# Mutating a minibinder against a Burkholderiales DUF6950 protein

The starting design is an 87-residue minibinder that has no reliably predicted way of sitting on its target, a DUF6950 domain-containing protein from Burkholderiales.

Target sequence: MNLQRLPDWPDRLARLIAARLTHPFMWGVHDCALWAADVVEALTGVDIAAGVRGTYSTALQAERVLRVHGGLKGLGDDTLGQPIHPLESRVGDVGLVMSGGREVCAVCNGDHWLAPAADGLAALDLFAATTAWRVGS

Starting binder: MKQETFILSEEDMKALIDSIPEYIKEGKITDADGNVLTADEVDVDPDDPRVITFTTDDDKRYVLRIFIYNFLGSDDKIVTLNLYNIN

The predicted pose of the binder on its target:
């Protein structure tokens, strides 16, 4: 699927970030995979998580869903296509970033990677990404 | 990796950032060893012009990332250009 960014995508992304700034991490509602999917939907109008949204609510259930898709990397490759080099990332692109010994889905804001954490969106080191995908053309 | 740092007004910073894709096409950008880097095509999103990618004639892929830092109490910007070879 070739995703295209909506003309007003910068405004849509800014509003979503503002809305989620203090939203705590919640499996099946606001987790790293669903956060990335919500951003992709804000940018493009397409919910790439439509097939898994509402199917899990715990860490264990989420792990099972990810395993079926080959982990976060497999899921990203299946939904966003061939990765780009993480240094090529632009605002709104999706990445996998090392945090606390684990890879998490995050969204580039130009200076950092944003991902859900206990107290809201955390800013992760731009250079800690191991994989990245372009969102839209 | 080559890094250059400037202290610029906001207006001069915008002018610098806007000119970089053409500078690359005109052969005005060099790597850390002084080799001229030119590319016929430069990939930049006008909505995020701080990430510029290009491939040179010898099939090397580069990313130029621009970082902007503010001074407290000043309108001047610290502008850092980081050039990475990624292949």
């Amino acid at each position: 699927m070739n995703l295209q960014r909506l003309p007003d995508w910068p405004d849509r992304l800014a509003r979503l970030i503002a809305a989620r700034l203090t939203h705590p991490f919640m499996w099946g509602v606001h987790d790293c995979a669903l956060w990335a999917a919500d951003v992709v939907e804000a940018l493009t109008g397409v919910d790439i998580a439509a097939g898994v949204r509402g199917t899990y609510s715990t860490a264990l259930q989420a792990e099972r869903v990810l395993r079926v898709h080959g982990g976060l990397k497999g899921l990203g490759d299946d939904t966003l296509g061939q990765p780009i080099h993480p240094l090529e990332s632009r605002v709104g692109d999706v990445g996998l970033v090392m945090s606390g010994g684990r890879e998490v889905c995050a969204v580039c804001n130009g200076d950092h990677w944003l991902a859900p954490a206990a107290d809201g969106l955390a800013a992760l080191d731009l250079f800690a990404a191991t994989t990245a995908w372009r969102v839209g053309s | 990796m080559k890094q250059e740092t400037f202290i610029l007004s906001e207006e001069d910073m915008k002018a610098l950032i806007d000119s970089i894709p053409e500078y690359i096409k005109e052969g005005k950008i060099t790597d850390a060893d002084g080799n001229v880097l030119t590319a016929d095509e430069v990939d930049v999103d006008p909505d995020d012009p701080r990430v510029i990618t290009f491939t040179t004639d010898d099939d090397k892929r580069y990313v130029l990332r621009i970082f902007i830092y503010n001074f407290l109490g000043s309108d001047d910007k610290i502008v850092t250009l980081n050039l990475y070879n990624i292949n």

Every structure and change in binding described here is computed, and none is measured. Mutations are always in the binder, and each variant is built from and compared with the running best.

## 1. D43L, V51A and F67Y

Loop residue D43, V51 on strand 2 and F67 on strand 3 have no assignable partners in the starting design. Mutating them together is expected to hurt. The binder's placement remains uncertain, so contacts cannot explain why.

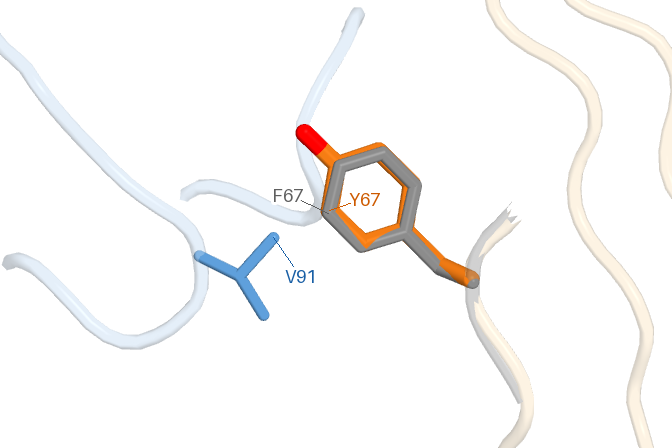
F67Y near target V91, with the old binder laid onto the new pose (old side chain gray, new one orange, target residues blue). Dashes in these pictures mark polar contacts in a single prediction; the text follows the consensus of the predictions, so the two can differ.

## 2. V51I

This mutation adds one carbon to V51, which has no defined contacts. The variant is inferior by the score. It also lacks a dependable pose, and the starting design remains the running best.

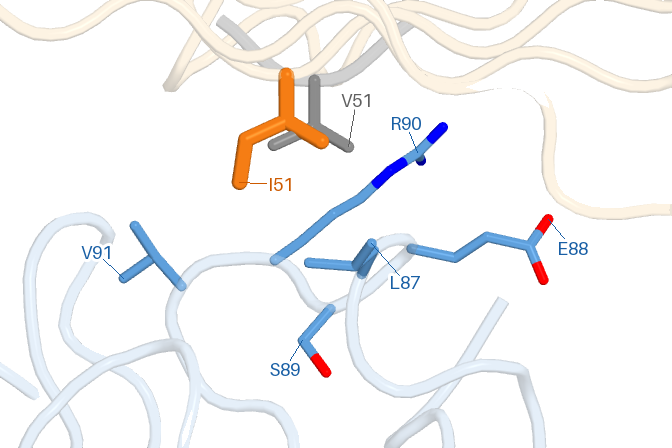
V51I with target residues L87 through V91.

## 3. F71K

Lysine replaces a loop phenylalanine with no established partner. The change is predicted to be beneficial and is carried forward. The binder now has a defined pose, although K71 makes no consistent contact with the target. The effect may be indirect: removing a hydrophobic ring could disfavor competing placements.

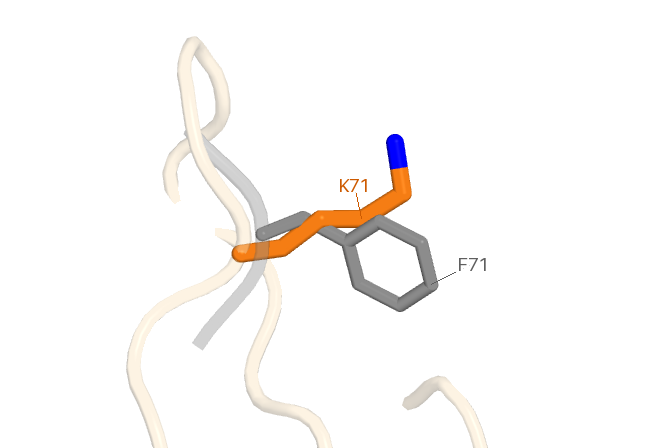
F71K, with no target residue close enough to draw.

## 4. V51I, R61K and I86L

In the running best, V51 rests against target R90, R61 on strand 3 forms a salt bridge with target E88, and loop residue I86 covers target H85, L87 and E88. These conservative swaps are predicted to be strongly deleterious together. The pose becomes unreliable, suggesting that exact shape or reach matters, but no single mutation can be blamed.

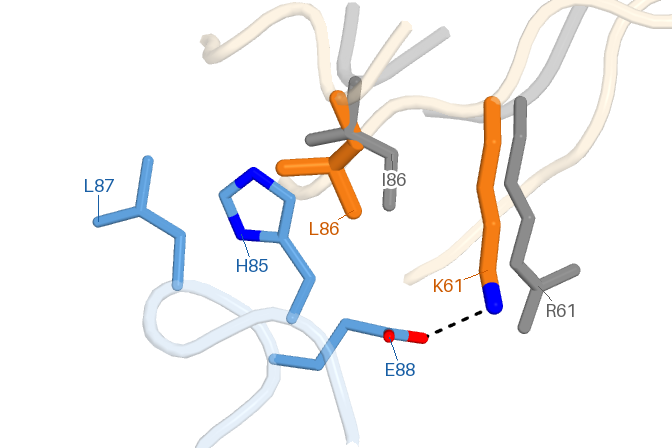
I86L and R61K with target H85, L87 and E88.

## 5. D48S

Loop residue D48 lies against target V91 and hydrogen bonds to its backbone. Serine is expected to help, and it joins K71 in the running best. S48 touches target R90 instead. A smaller, uncharged side chain may fit well enough here to outweigh the lost hydrogen bond.

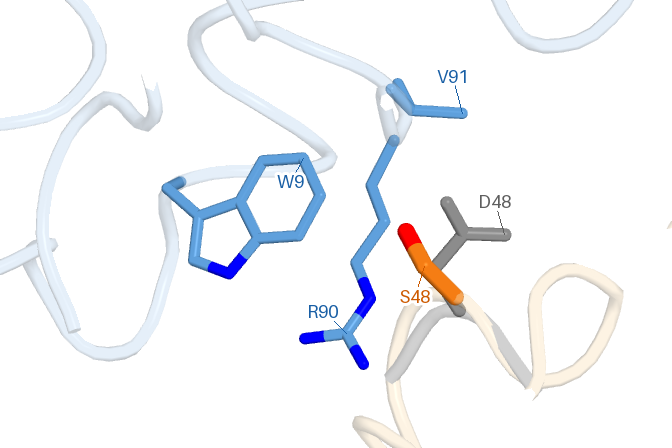
D48S with target W9, R90 and V91.

## 6. Y84W

Y84, on strand 4, sits on a hydrophobic patch formed by target L87 and F127. Tryptophan is predicted to be very harmful. The binder can no longer be placed reliably, perhaps because the double ring is too bulky for this spot.

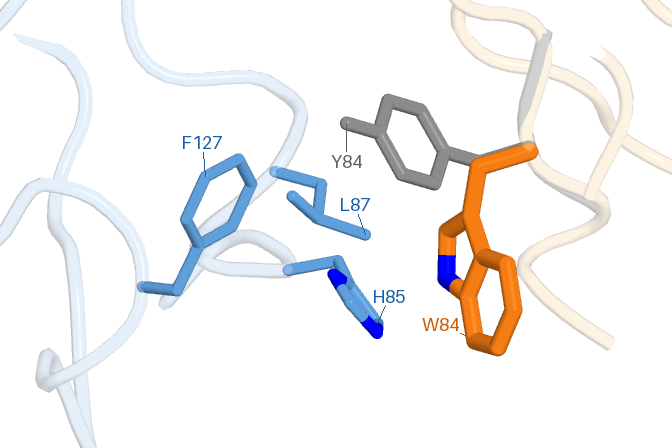
Y84W laid onto the earlier design's pose, with target H85, L87 and F127.

## 7. V63L

V63, on strand 3, contacts target L87 and E88. By the score, the leucine variant is far inferior. It has no settled pose. Leucine is longer and lacks the beta branching that suits valine to strands, so either crowding or a less stable strand could be responsible.

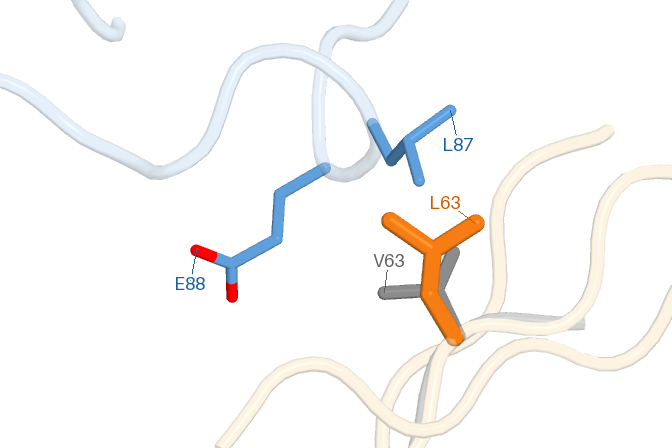
V63L laid onto the earlier design's pose, with target L87 and E88.

## 8. S48N

S48, which leans on target R90, becomes asparagine. This is expected to hurt considerably, and the placement turns uncertain. Asparagine is neutral but about as large as the original aspartate, which suggests that size matters here apart from charge.

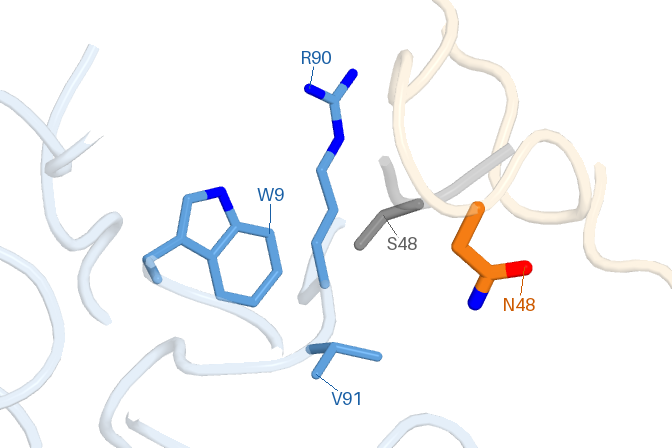
S48N with target W9, R90 and V91.

## 9. Y84I

A branched aliphatic side chain replaces the ring lying on target L87 and F127. The mutation is predicted to be deleterious. I84 keeps both partners and F67 gains contact with target D111, but target R90 loses its backbone hydrogen bond with D43 and its contact with S48. The shorter side chain may shift how the binder sits.

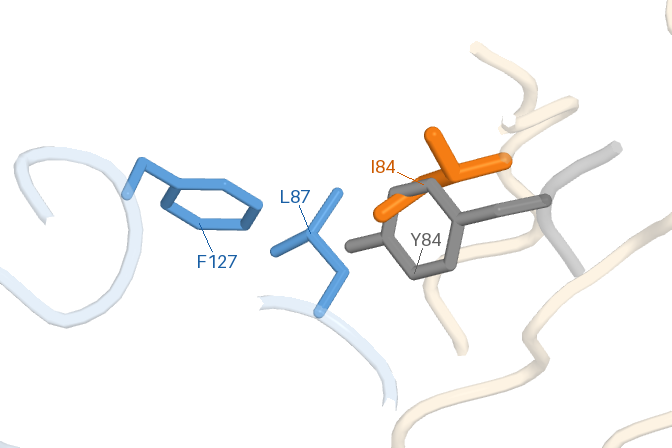
Y84I with target L87 and F127.

## 10. T53D

T53, on strand 2, rests against target E88. Aspartate here is predicted to be severely harmful. D53 and D45 both form salt bridges with target R90, but D53 also brings a negative charge close to target E88. That repulsion probably outweighs the gains, along with losses elsewhere, including the salt bridge from binder R50 to target D111.

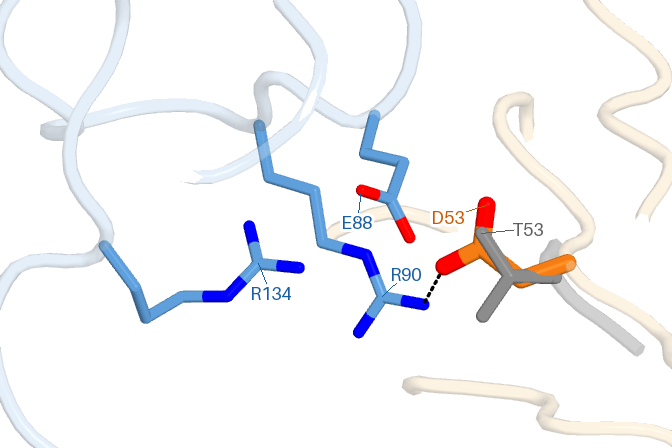
T53D with target E88, R90 and R134.

## 11. S48A

Alanine removes the hydroxyl from S48, beside target R90. The change is predicted to be neutral, and the running best keeps serine. A48 only grazes target R90, and the bridge from R50 to target D111 disappears. Smallness seems to matter more than the hydroxyl.

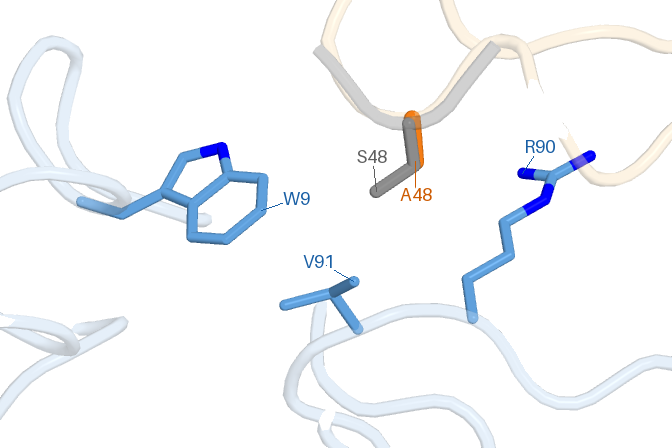
S48A with target W9, R90 and V91.

## 12. S48R

The same serine, in contact with target R90, now becomes arginine. The variant is much inferior by the score and has no trustworthy pose. Bulk is again a likely cause, possibly compounded by putting two positive charges side by side.

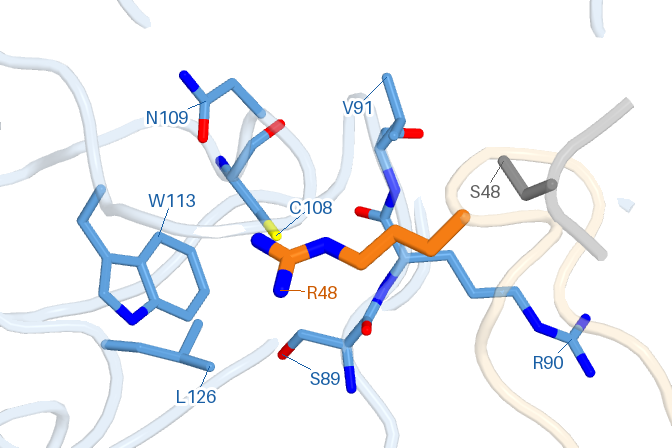
S48R laid onto the earlier design's pose, with target residues including S89, R90 and V91.

## 13. Y84F

Phenylalanine keeps the ring that meets target L87 and F127 but drops its hydroxyl. This is expected to hurt. Both contacts persist, while at target R90, D45 gains a salt bridge and D43 loses its backbone hydrogen bond. The hydroxyl appears to matter, though the local contacts do not show how.

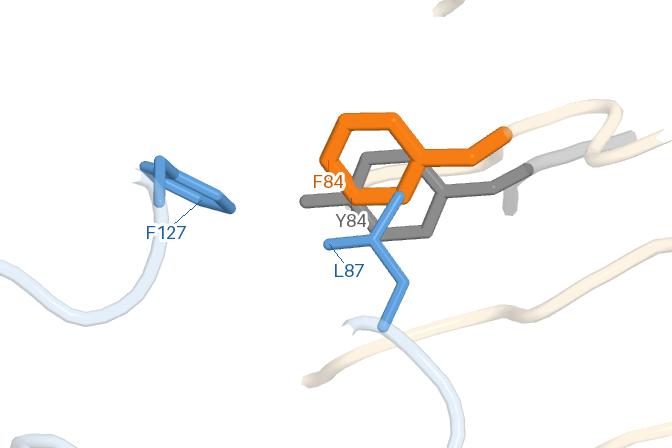
Y84F with target L87 and F127.

## 14. T53S, L64I and Y69K

T53 touches target E88, while L64 and Y69 on strand 3 have no lasting target contacts. The combination is predicted to be highly beneficial, and all three mutations enter the running best.

S53 now hydrogen bonds to target E88, while I64 and K69 still lack steady partners. The gain comes despite D43 losing its backbone hydrogen bond and salt bridge with target R90, and R50 its bridge to target D111. A small hydroxyl donor plausibly suits the target's carboxylate, but the credit cannot be divided among the mutations.

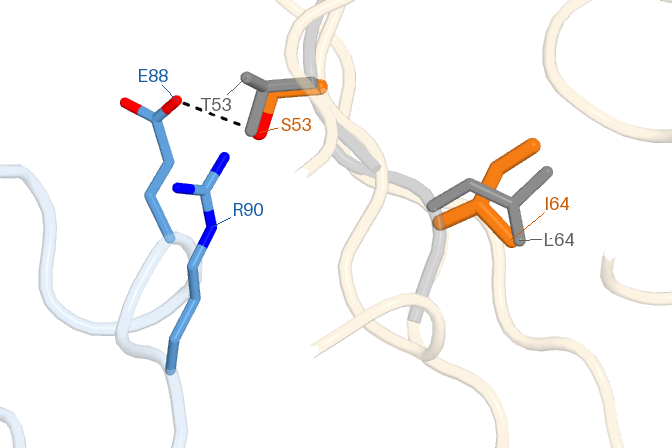
T53S and L64I with target E88 and R90.

## 15. S48W, F67L and I86T

S48 contacts target R90, F67 lies across target D111 and L126, and I86 meets target H85, L87 and E88. Changing all three is expected to hurt badly.

W48 moves onto target V91 and G110, and L67 merely brushes target D111. T86 keeps target H85 and hydrogen bonds to target E88 but leaves target L87. The packing of V51 and the hydrogen bond from S53 are also lost. Bulk at 48 and reduced hydrophobic coverage could both contribute.

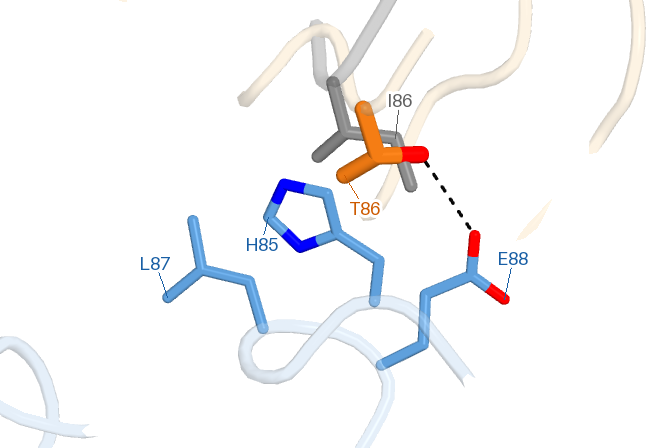
I86T with target H85, L87 and E88.

## 16. D43E

D43 now makes only glancing contact with target R90. Lengthening it to glutamate is predicted to be harmful. The extra reach brings its carboxylate near target E88, so repulsion is the likely cost.

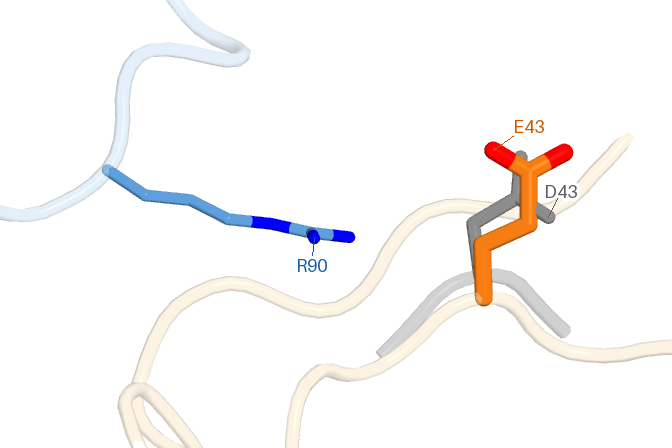
D43E with target R90.

## 17. F67M

Flexible methionine replaces the ring that spans target D111 and L126. The result is inferior by the score. M67 retains only target D111, and binder D47 leaves target W9, although D45 gains a salt bridge to target R90. The broad ring probably covers target L126 better.

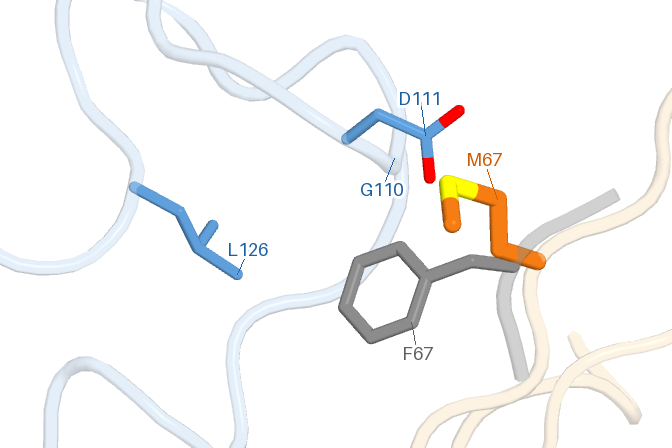
F67M with target G110, D111 and L126.

## 18. D45N, R61K and R65K

Loop residue D45 touches target R90, and R61 pairs with target E88. R65, on strand 3, hydrogen bonds to the backbone of target L87, S89 and G110 while resting on target L126. The set is predicted to be strongly deleterious.

N45 only skims target R90 and S137, and K61 keeps its salt bridge. K65 still bonds to target L87 and S89 and now leans on the former, but loses target G110 and L126. S53 and V63 also disengage from target E88. Lysine probably cannot reproduce arginine's spread of hydrogen bond donors, though R65K is not tested alone.

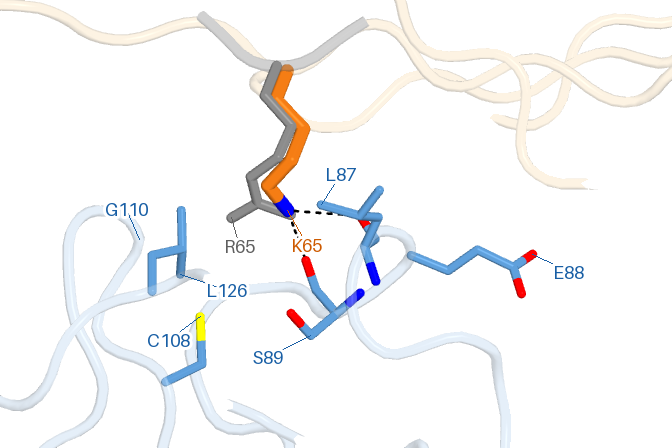
R65K with target residues including L87, S89, G110 and L126.

## 19. D43Y

Tyrosine replaces the aspartate at the fringe of target R90. This is expected to hurt substantially. Y43 finds no stable partner. D45 gains a salt bridge to target R90, but V51 loses that residue, and S53 and V63 lose target E88. The large ring may disturb the interface indirectly.

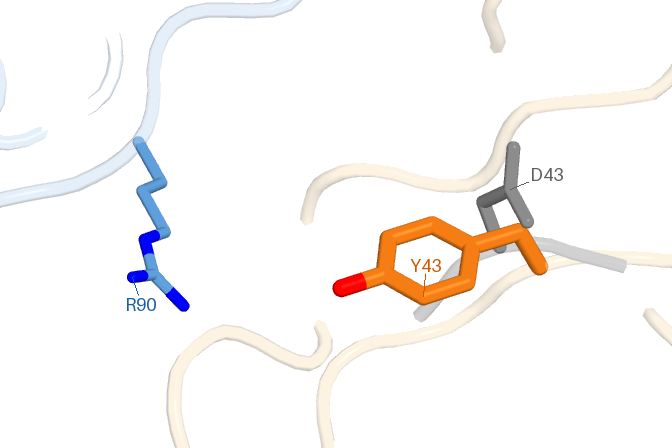
D43Y with target R90.

## The final design and what the target favors

The overall best is variant 14, carrying D48S, T53S, L64I, Y69K and F71K. It is far superior to the start by the score, and its interface is predicted with confidence.

Final binder: MKQETFILSEEDMKALIDSIPEYIKEGKITDADGNVLTADEVDVDPDSPRVISFTTDDDKRYVIRIFIKNKLGSDDKIVTLNLYNIN

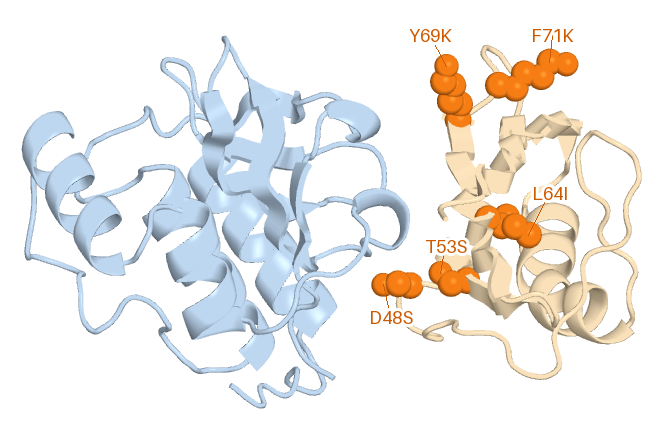
The final complex, with the target pale blue, the binder pale orange and side chains that differ from the start as orange spheres.

The predictions favor a binder whose strands cover the target's L87 to R90 stretch. Target E88 is best met by a positive charge at binder position 61, a small hydrogen bond donor at 53 and compact valines at 51 and 63. Arginine at 65 reaches along the target's backbone. Tyrosine at 84, phenylalanine at 67 and isoleucine at 86 cover the hydrophobic surface of target L87, L126 and F127. Single mutations support the choices at 63, 67 and 84, while the others rest mostly on contacts and combined changes.

In the binder's loop, D45 and D47 rest on target R90 and W9 respectively, and the predictions favor serine or alanine at 48. Away from the interface, they prefer lysine to phenylalanine at 71. They disfavor negative charge near target E88, added bulk at 43, 48, 63 or 84, and trading hydrophobic coverage for an extra salt bridge to target R90.